The target was an OmpA family protein from Bermanella marisrubri.

Target sequence: MSQKEVVSEEFPHAGTSMQEGQSLLAANDDESPKQTFLSAVQFDFDSSELTGKARMKLLAKMADLQKQGVSSVSVFGFTDNVGAEAYNKNLAKDRASTVARFLANGGVQINEVVGKPLCCYLVDNESDQNRHVNRRAEIHLGN

Starting antibody Fv, numbered sequentially along each chain: VH: EVQLVESGGGLVKPGGSLKLSCTASGFNLENDYMSWVRQTPEKRLEWVAFILVVDDSQYYPDTVKGRFTISRDNAENTLYLQMSSLKSEDTAIYYCARYDFPDYPYWGLGTTLTVSS VL: DIQMTQSPSSLSASLGGRVTITCKASQDIKKQLAWYQHKPGKGPRLLIHYASELQPGIPSRFSGSGSGRDYSFSISNLEPEDVATYYCLQRYSRRSFGAGTKLELK

Folding the sequences together gives this model.
């Protein structure tokens, strides 16, 4: 019986892995990396699953990215202030990975997938409503 | 490339009203996280309004709650701050700011409100 | 509200020197602390977030440290463009700034 180790961070594109040609095409970066916020989606408490609202927002964003000619995006995942650091490290990364997989399946190139647990709060964590705002994944222009 | 230009400041009597504008360029003002921040004559900085995410949630400190309203017009790519019942303590330079991970790196040049008899 | 006590209110230093600015929070803010630079006629500029993490493009002569209630910001090898007012900002509970530190060169 197979013992299975799952690496959920891998995002192979359309059956073709990144080739040396794409590596050459990506050689035009700037020495000062830019991070340009494009959109964000929220998550329910203790969850990295996309809600129906989040899926609809991502579908609309993918259409916009096509029109704008965006070549790649990075996805950052975040948590609120509740829970242990080790647990939130995984949760933040899982949120970013879930969004990145959704976008990649829709044909969007993914540059980075990063978890930022217990960091960078948009609002205070003093209410359930506010913690919901902080439980998010952000989509950024990739370089 | 991201630019924010505030306008609409001026001299207003106590109890008066004024609407500030912040016109954005280099990005579309849609589901962005935007804020208004003011600098008092004593050079202190105070966060006075936030507008966040898809549901247009708005947050205000107690010092301005009920008197200030943040809003936006996506078609004009403009953020607003409607101020009423103005007090002398509201005298400040008002900046709009746009979120980009990890905080608010993009700010306008500011517009000045003076509340005086 | 979380009170941020920033010290000193002003300071003067020589080119090539080093300065340190401190902020003390009225409660533990879990490193939810940023440092901003503000020059007249311009908007504030984010330098450091999460107490010690430098923004892209900010020179490494800027640094931050601290945890709990006590935080420090330092500029080494001072240059003329560093003349500004510097603010700490906590974002753990709402957002509140320190009173600012005006830096001048001798």
């Amino acid at each position: 019986m197979s013992q299975k180790e799952v690496v959920s961070e891998e995002f192979p594109h359309a059956g073709t892995s990144m080739q040396e040609g794409q590596s050459l095409l990506a050689a035009n970066d700037d020495e000062s990396p830019k991070q340009t916020f494009l959109s964000a989606v929220q998550f329910d408490f203790d969850s990295s699953e996309l809600t129906g609202k989040a899926r609809m927002k991502l579908l609309a964003k993918m259409a916009d990215l096509q029109k704008q000619g965006v070549s790649s995006v990075s996805v950052f995942g975040f948590t609120d202030n509740v829970g242990a650091e080790a647990y939130n490290k995984n949760l933040a990364k899982d949120r970013a990975s879930t969004v990145a997989r959704f976008l990649a399946n829709g044909g969007v190139q993914i540059n980075e997938v990063v978890g930022k647990p217990l960091c960078c709060y948009l609002v205070d964590n003093e209410s359930d409503q506010n913690r919901h705002v902080n439980r998010r994944a952000e989509i950024h222009l990739g370089n | 490339e991201v630019q924010l230009v505030e306008s609409g400041g001026g001299l207003v009597k106590p109890g008066g009203s004024l609407k500030l504008s912040c016109t954005a360029s280099g990005f579309n003002l849609e589901n962005d996280y935007m804020s208004w921040v003011r600098q008092t004559p004593e050079k202190r900085l105070e966060w006075v309004a936030f507008i966040l995410v898809v549901d247009d949630s708005q947050y205000y400190p107690d010092t301005v709650k009920g008197r200030f309203t943040i809003s936006r017009d996506n078609a004009e790519n403009t953020l607003y701050l409607q101020m009423s019942s103005l007090k002398s303590e509201d005298t400040a330079i008002y900046y709009c700011a746009r979120y980009d991970f990890p905080d608010y790196p993009y700010w306008g040049l500011g517009t000045t409100l003076t509340v005086s008899s | 509200d979380i009170q941020m006590t920033q010290s000193p209110s002003s300071l003067s230093a020589s080119l090539g020197g080093r300065v340190t600015i401190t902020c003390k929070a009225s409660q533990d803010i879990k490193k939810q602390l940023a440092w901003y630079q503000h020059k007249p006629g311009k908007g504030p500029r984010l330098l450091i977030h999460y107490a010690s993490e430098l923004q892209p493009g900010i020179p490494s002569r800027f640094s931050g440290s601290g945890s709990g209630r006590d935080y420090s910001f330092s500029i080494s090898n001072l240059e003329p463009e560093d003349v500004a007012t510097y603010y700490c900002l906590q974002r753990y509970s709402r957002r509140s700034f320190g009173a600012g530190t005006k830096l001048e060169l001798k």

All structures and effects on binding described here were computed, so they are plausible estimates and not measurements.

The first mutant combined VH Y33F/Y106F with VL Y50W. In the starting design, which served as the reference, VH Y33 lay against target F37 and L122 and hydrogen-bonded to Q42, VH Y106 grazed target Q35, and VL Y50 rested on target C119. The mutant was predicted to bind far more weakly. It could not be placed reliably on the target, so the effects of removing hydroxyls and enlarging a ring could not be traced.

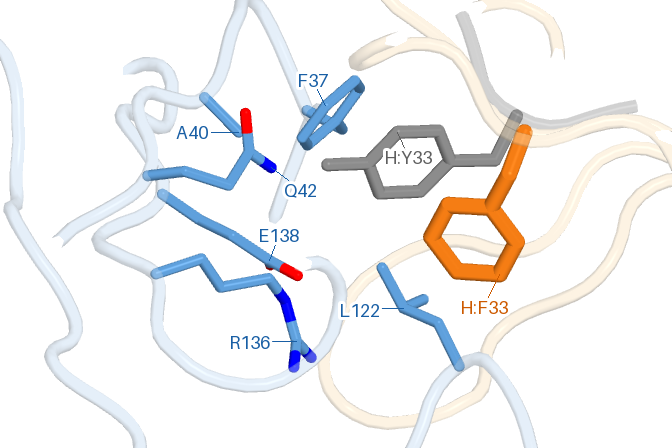
VH Y33F overlaid on the reference pose, with the old side chain gray, the new one orange, and target residues including F37, Q42 and L122 blue. Dashes in these pictures mark polar contacts in a single prediction; the discussion ignores those that don't recur across predictions.

VH Y99V was next paired with VL Q32N. VH Y99 had contacted target F37 and L122 and hydrogen-bonded to R136 and E138, while VL Q32 had touched target Y121 and bonded to the L118 backbone. The pair came out behind in the prediction. No dependable pose emerged, although losing both the ring and the hydroxyl of tyrosine was a plausible cost.

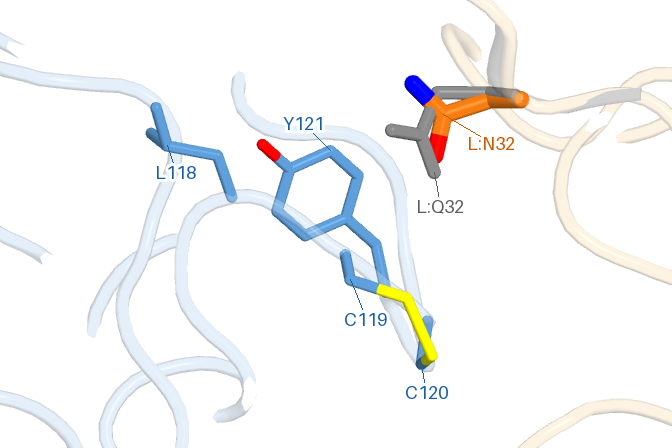
VL Q32N overlaid on the reference pose, beside target L118, C119, C120 and Y121.

VH D100F/F101I altered neighbors in CDR-H3. The aspartate had lain along target Q35 to F37, bonding to the F37 backbone, and the phenylalanine had sat against target F76, F78, K116 and C120. These mutations were predicted to impair binding. The pose was again uncertain, and a poor fit of either the bulky ring or the branched isoleucine remained only a conjecture.

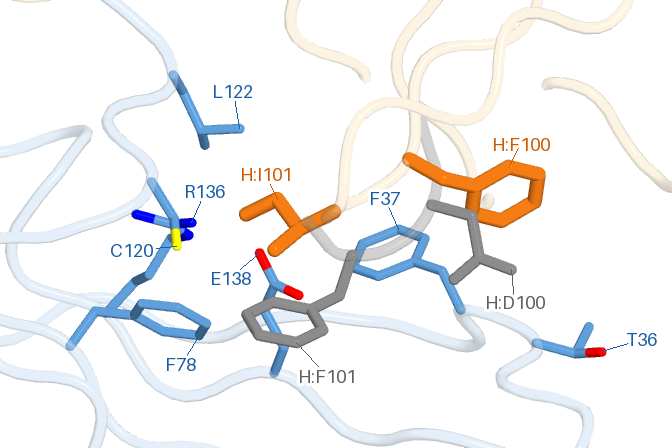
VH D100F/F101I overlaid on the reference pose, near target T36, F37, F78 and C120.

Another mutant joined VH D55E/P102G to VL R91T. VH D55 had no lasting partner, VH P102 brushed target C120, and VL R91 pressed against the same cysteine. This design was expected to be a far stronger binder and became the reference. In a shifted pose, VH E55 formed a salt bridge with target K57, perhaps because glutamate reaches farther than aspartate. VH G102 and VL T91 made little or no contact, but VH Y33, L52 and P105 gained target A40, V133 and K34, respectively, while VH F101 lost target F78 and C120. The smaller residues may have let the Fv resettle, though no mutation was tested alone.

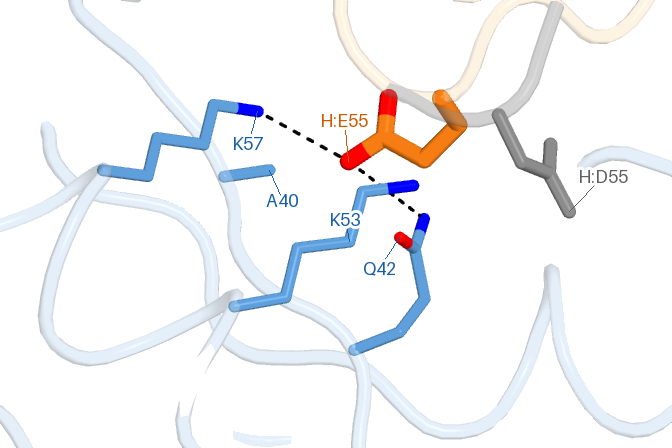
VH D55E with target A40, Q42, K53 and K57.

VH V54E and VL R94A followed. The valine had leaned on target K57, and the arginine had lain against target V123 and D124, its backbone bonded to that of target Y121. Weaker binding was predicted. VH E54 made a salt bridge with target K57, but VL A94 only skimmed target D124, and the pose moved. Losing the long arginine side chain may have outweighed the new charge pair.

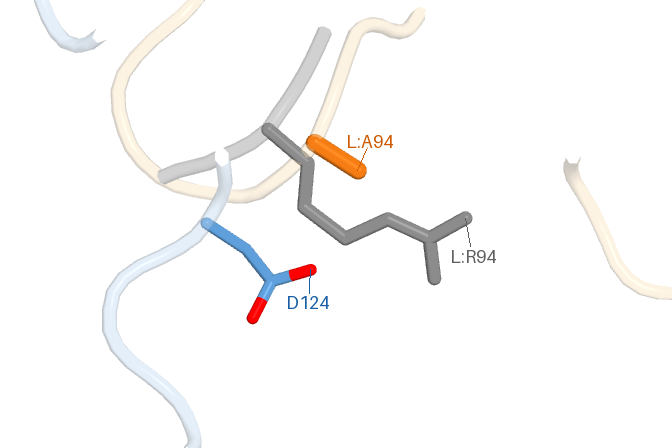
VL R94A beside target D124, with the reference binder overlaid on the new pose.

VH F101M/P105R was combined with VL Y92K. VH F101 had contacted target F76, K116 and H140, VH P105 had met target K34 and Q35, and VL Y92 had packed and hydrogen-bonded along target L118 to Y121. The prediction put this mutant behind the reference. In a different pose, VH M101 still occupied the phenylalanine's site, but VH R105 found no stable partner and VL K92 scarcely reached target Y121. Flexible, charged side chains were probably poor substitutes for the two rings.

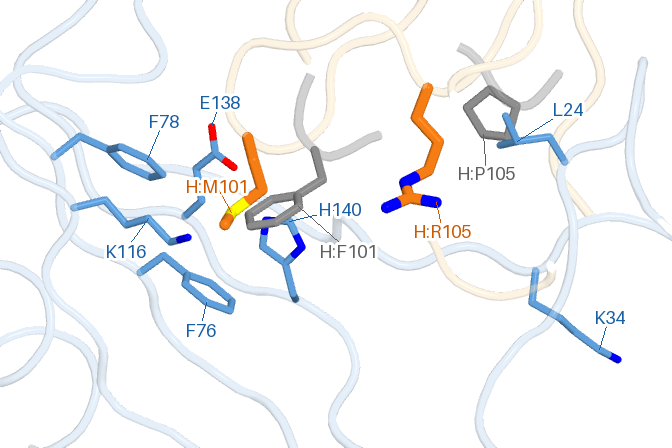
VH F101M/P105R among target K34, F76, F78, K116 and H140.

VH V54E/D100L again replaced the valine beside target K57, now along with an aspartate that touched target Q35 and hydrogen-bonded to T36 and F37. The mutant was predicted to bind more tightly and was adopted as the reference. As the pose shifted, VH E54 met target Q42 and took over the K57 salt bridge from VH E55. VH L100 only grazed target F37 and H140, but VH F27, L52 and Y99 gained contacts with target Q35, L122 and the Y121 backbone, respectively. The benefit may therefore have come from repositioning more than from leucine packing. The result also cast suspicion on VL R94A in the earlier pairing.

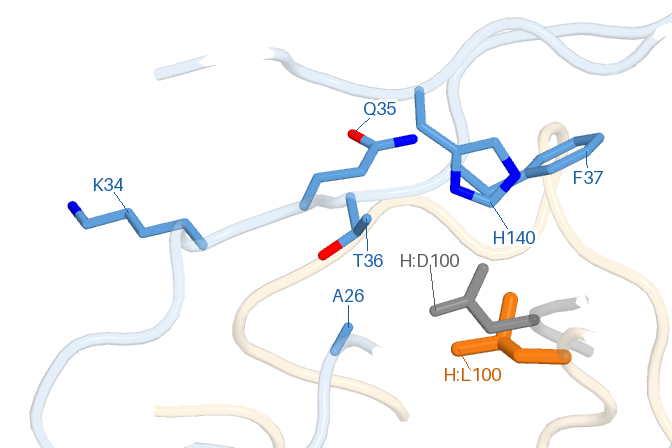
VH D100L near target Q35, T36, F37 and H140.

VH G26D/F27Y came with VL T91S. VH G26 had brushed target K34 and Q35, VH F27 had rested on that glutamine, and VL T91 had lightly touched target Y121. Predicted binding was essentially unchanged, and the reference was kept. VH Y27 and VL S91 preserved the old contacts, as conservative replacements often do, and VH D26 had no steady partner. New hydrogen bonds elsewhere, to target Q35 and S39, brought no evident advantage.

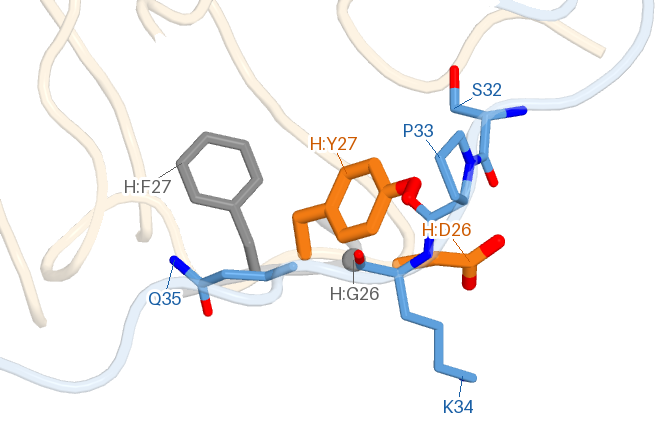
VH G26D/F27Y alongside target S32, P33, K34 and Q35.

VH Y59I and VL H49F changed a tyrosine lying on target V123 and a framework histidine with no persistent target contact. The result was expected to be a weaker binder. VH I59 still met target V123 and VL F49 remained unengaged, but a shift in pose separated VH F27 from target Q35 and broke the bond from VL Q32 to the target C120 backbone. The cost thus appeared to be indirect.

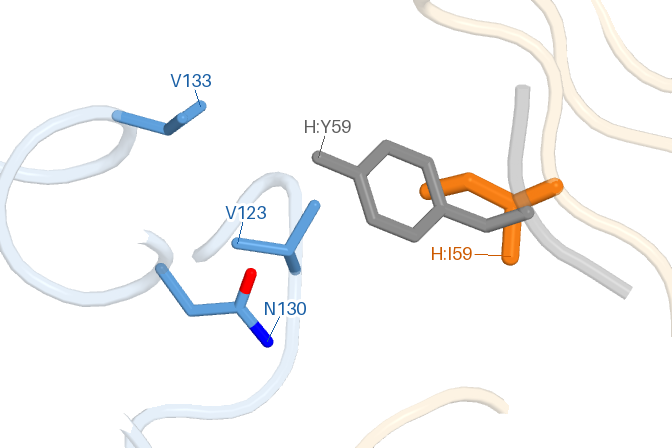
VH Y59I with target V123, N130 and V133.

In VH D32Y/F50Y, tyrosines replaced an aspartate that skimmed target F37 and a phenylalanine seated on target L122. This mutant came out far behind in the prediction. VH Y32 lay against target F37, and VH Y50 reached both target L122 and V123, but the Fv adopted a different pose. The local contacts, which looked fuller, did not explain the result.

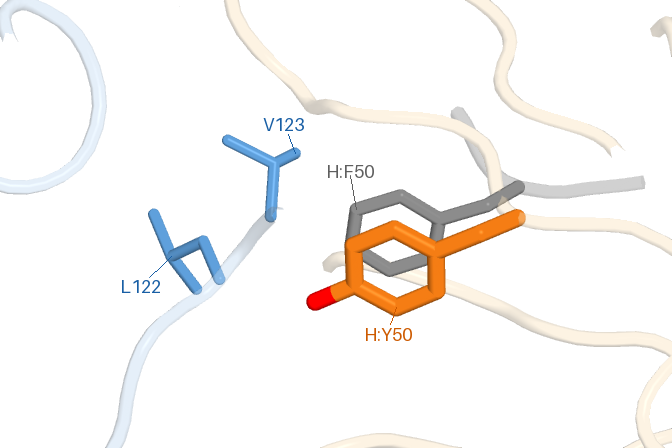
VH F50Y beside target L122 and V123.

VH E54L/F101W was then tried with VL Q55I. VH E54 had touched target Q42 and paired with K57, VH F101 had nestled among target F76, F78, K116 and H140, and VL Q55 had lacked a stable contact. The mutations were predicted to impair binding severely. VH W101 kept its neighbors and added target C120 and a hydrogen bond to E138, while VH L54 met target A40 and VL I55 met target L25. However, the salt bridge was gone, and the larger indole may have contributed to the accompanying shift in pose.

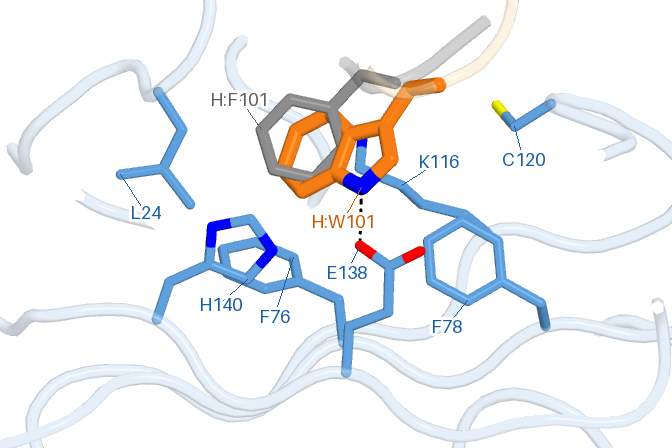
VH F101W among target F76, F78, K116, E138 and H140.

VH F101Y/P105F/Y106S changed the same phenylalanine, a proline by now without steady contact, and a tyrosine that brushed target S32. A far weaker binder was expected. VH Y101 hydrogen-bonded to target H140 and gained L24, C120 and E138, but left F76 and K116. VH F105 reached target L25, and VH S106 held no contact. The added hydroxyl may have drawn the ring out of its seat, though the other mutations could also have moved the Fv.

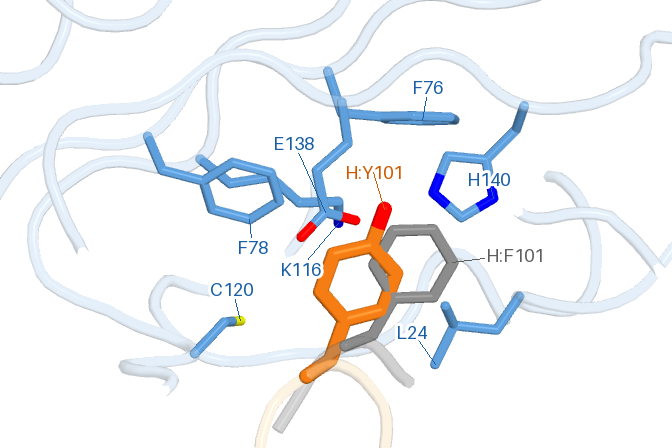
VH F101Y with target L24, F76, F78, K116 and H140.

VH Y33F/Y59G removed the hydroxyl from a ring lying on target F37 and L122, and the whole side chain that met target V123. The prediction placed it far behind the reference. VH F33 retained only target L122, VH G59 had no partner, and VH F27 and F50 lost their packing as the pose shifted. One or both tyrosines probably helped to orient the surrounding loops.

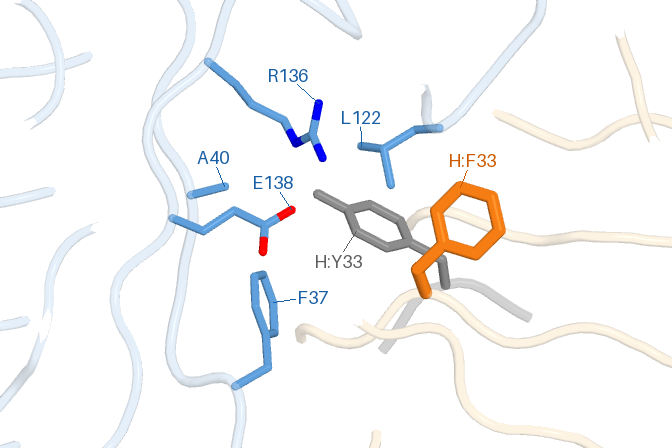
VH Y33F near target F37, L122, R136 and E138.

VH L52V was combined with VL S52N/Y92Q. The leucine had spanned target L122 and V133, the serine had no regular partner, and the tyrosine had rested on target Y121. The mutant came out about level in the prediction, so the reference stood. VH V52 and VL Q92 only grazed target L122 and Y121, respectively, and VL N52 stayed free. New hydrogen bonds from VH Y33 to target E138 and from VH E54 to target S39 may have offset the looser packing.

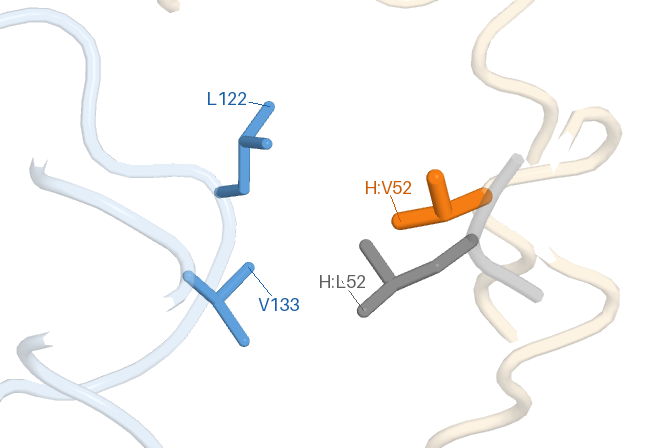
VH L52V beside target L122 and V133.

VH V53A and VL Q32N shortened a valine that touched target F37 and a glutamine that lay against target C119 and Y121 while bonding to the L118 and C120 backbones. Tighter binding was predicted, and this mutant became the reference. VH A53 still met target F37, whereas VL N32 kept only glancing contacts. In the shifted pose, VH E54 gained hydrogen bonds to target S39 and the A40 backbone, suggesting that trimming let CDR-H2 settle more favorably. VL Q32N was evidently tolerated here, which pointed tentatively to VH Y99V as the liability in their earlier pairing.

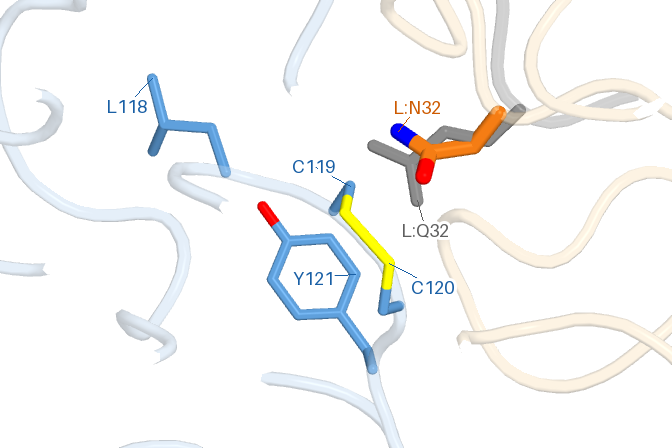
VL Q32N alongside target L118, C119, C120 and Y121.

The best design overall carried VH V53A/V54E/D55E/D100L/P102G and VL Q32N/R91T. It had a confidently modelled interface and was predicted to bind far more tightly than the starting Fv.

Final sequence: VH: EVQLVESGGGLVKPGGSLKLSCTASGFNLENDYMSWVRQTPEKRLEWVAFILAEEDSQYYPDTVKGRFTISRDNAENTLYLQMSSLKSEDTAIYYCARYLFGDYPYWGLGTTLTVSS VL: DIQMTQSPSSLSASLGGRVTITCKASQDIKKNLAWYQHKPGKGPRLLIHYASELQPGIPSRFSGSGSGRDYSFSISNLEPEDVATYYCLQTYSRRSFGAGTKLELK

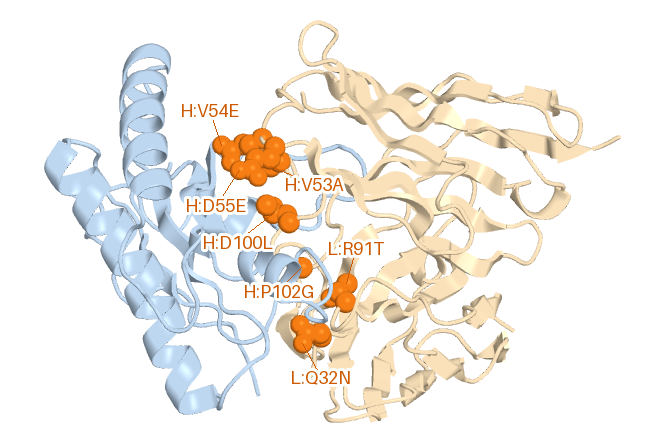
The final complex, with the target pale blue, the binder pale orange, and side chains that differ from the start shown as orange spheres.

Against this target, the predictions favored an aromatic and aliphatic core bordered by glutamates. VH F101 sat among target F76, F78, K116 and H140; VH Y33, F50, L52 and Y99 gathered around target L122; and VH Y59 covered target V123. VH E54 and E55 paired with target K57 and K53, respectively, while VL Y50 and Y92 lay against target C119 and Y121. Leucine at VH 100 and smaller residues at VH 53, VH 102, VL 32 and VL 91 accompanied the predicted gains.

The predictions disfavored replacing VH F101, even with another aromatic residue, as well as giving up VH Y33, Y59 or Y99, the charge of VH E54, or VL R94. Because mutations always came in groups, these preferences remained inferences. Added bulk often made new contacts without improving predicted binding, so the favored design kept its central rings, offered acidic partners to the target's lysines, and left its loops room to settle.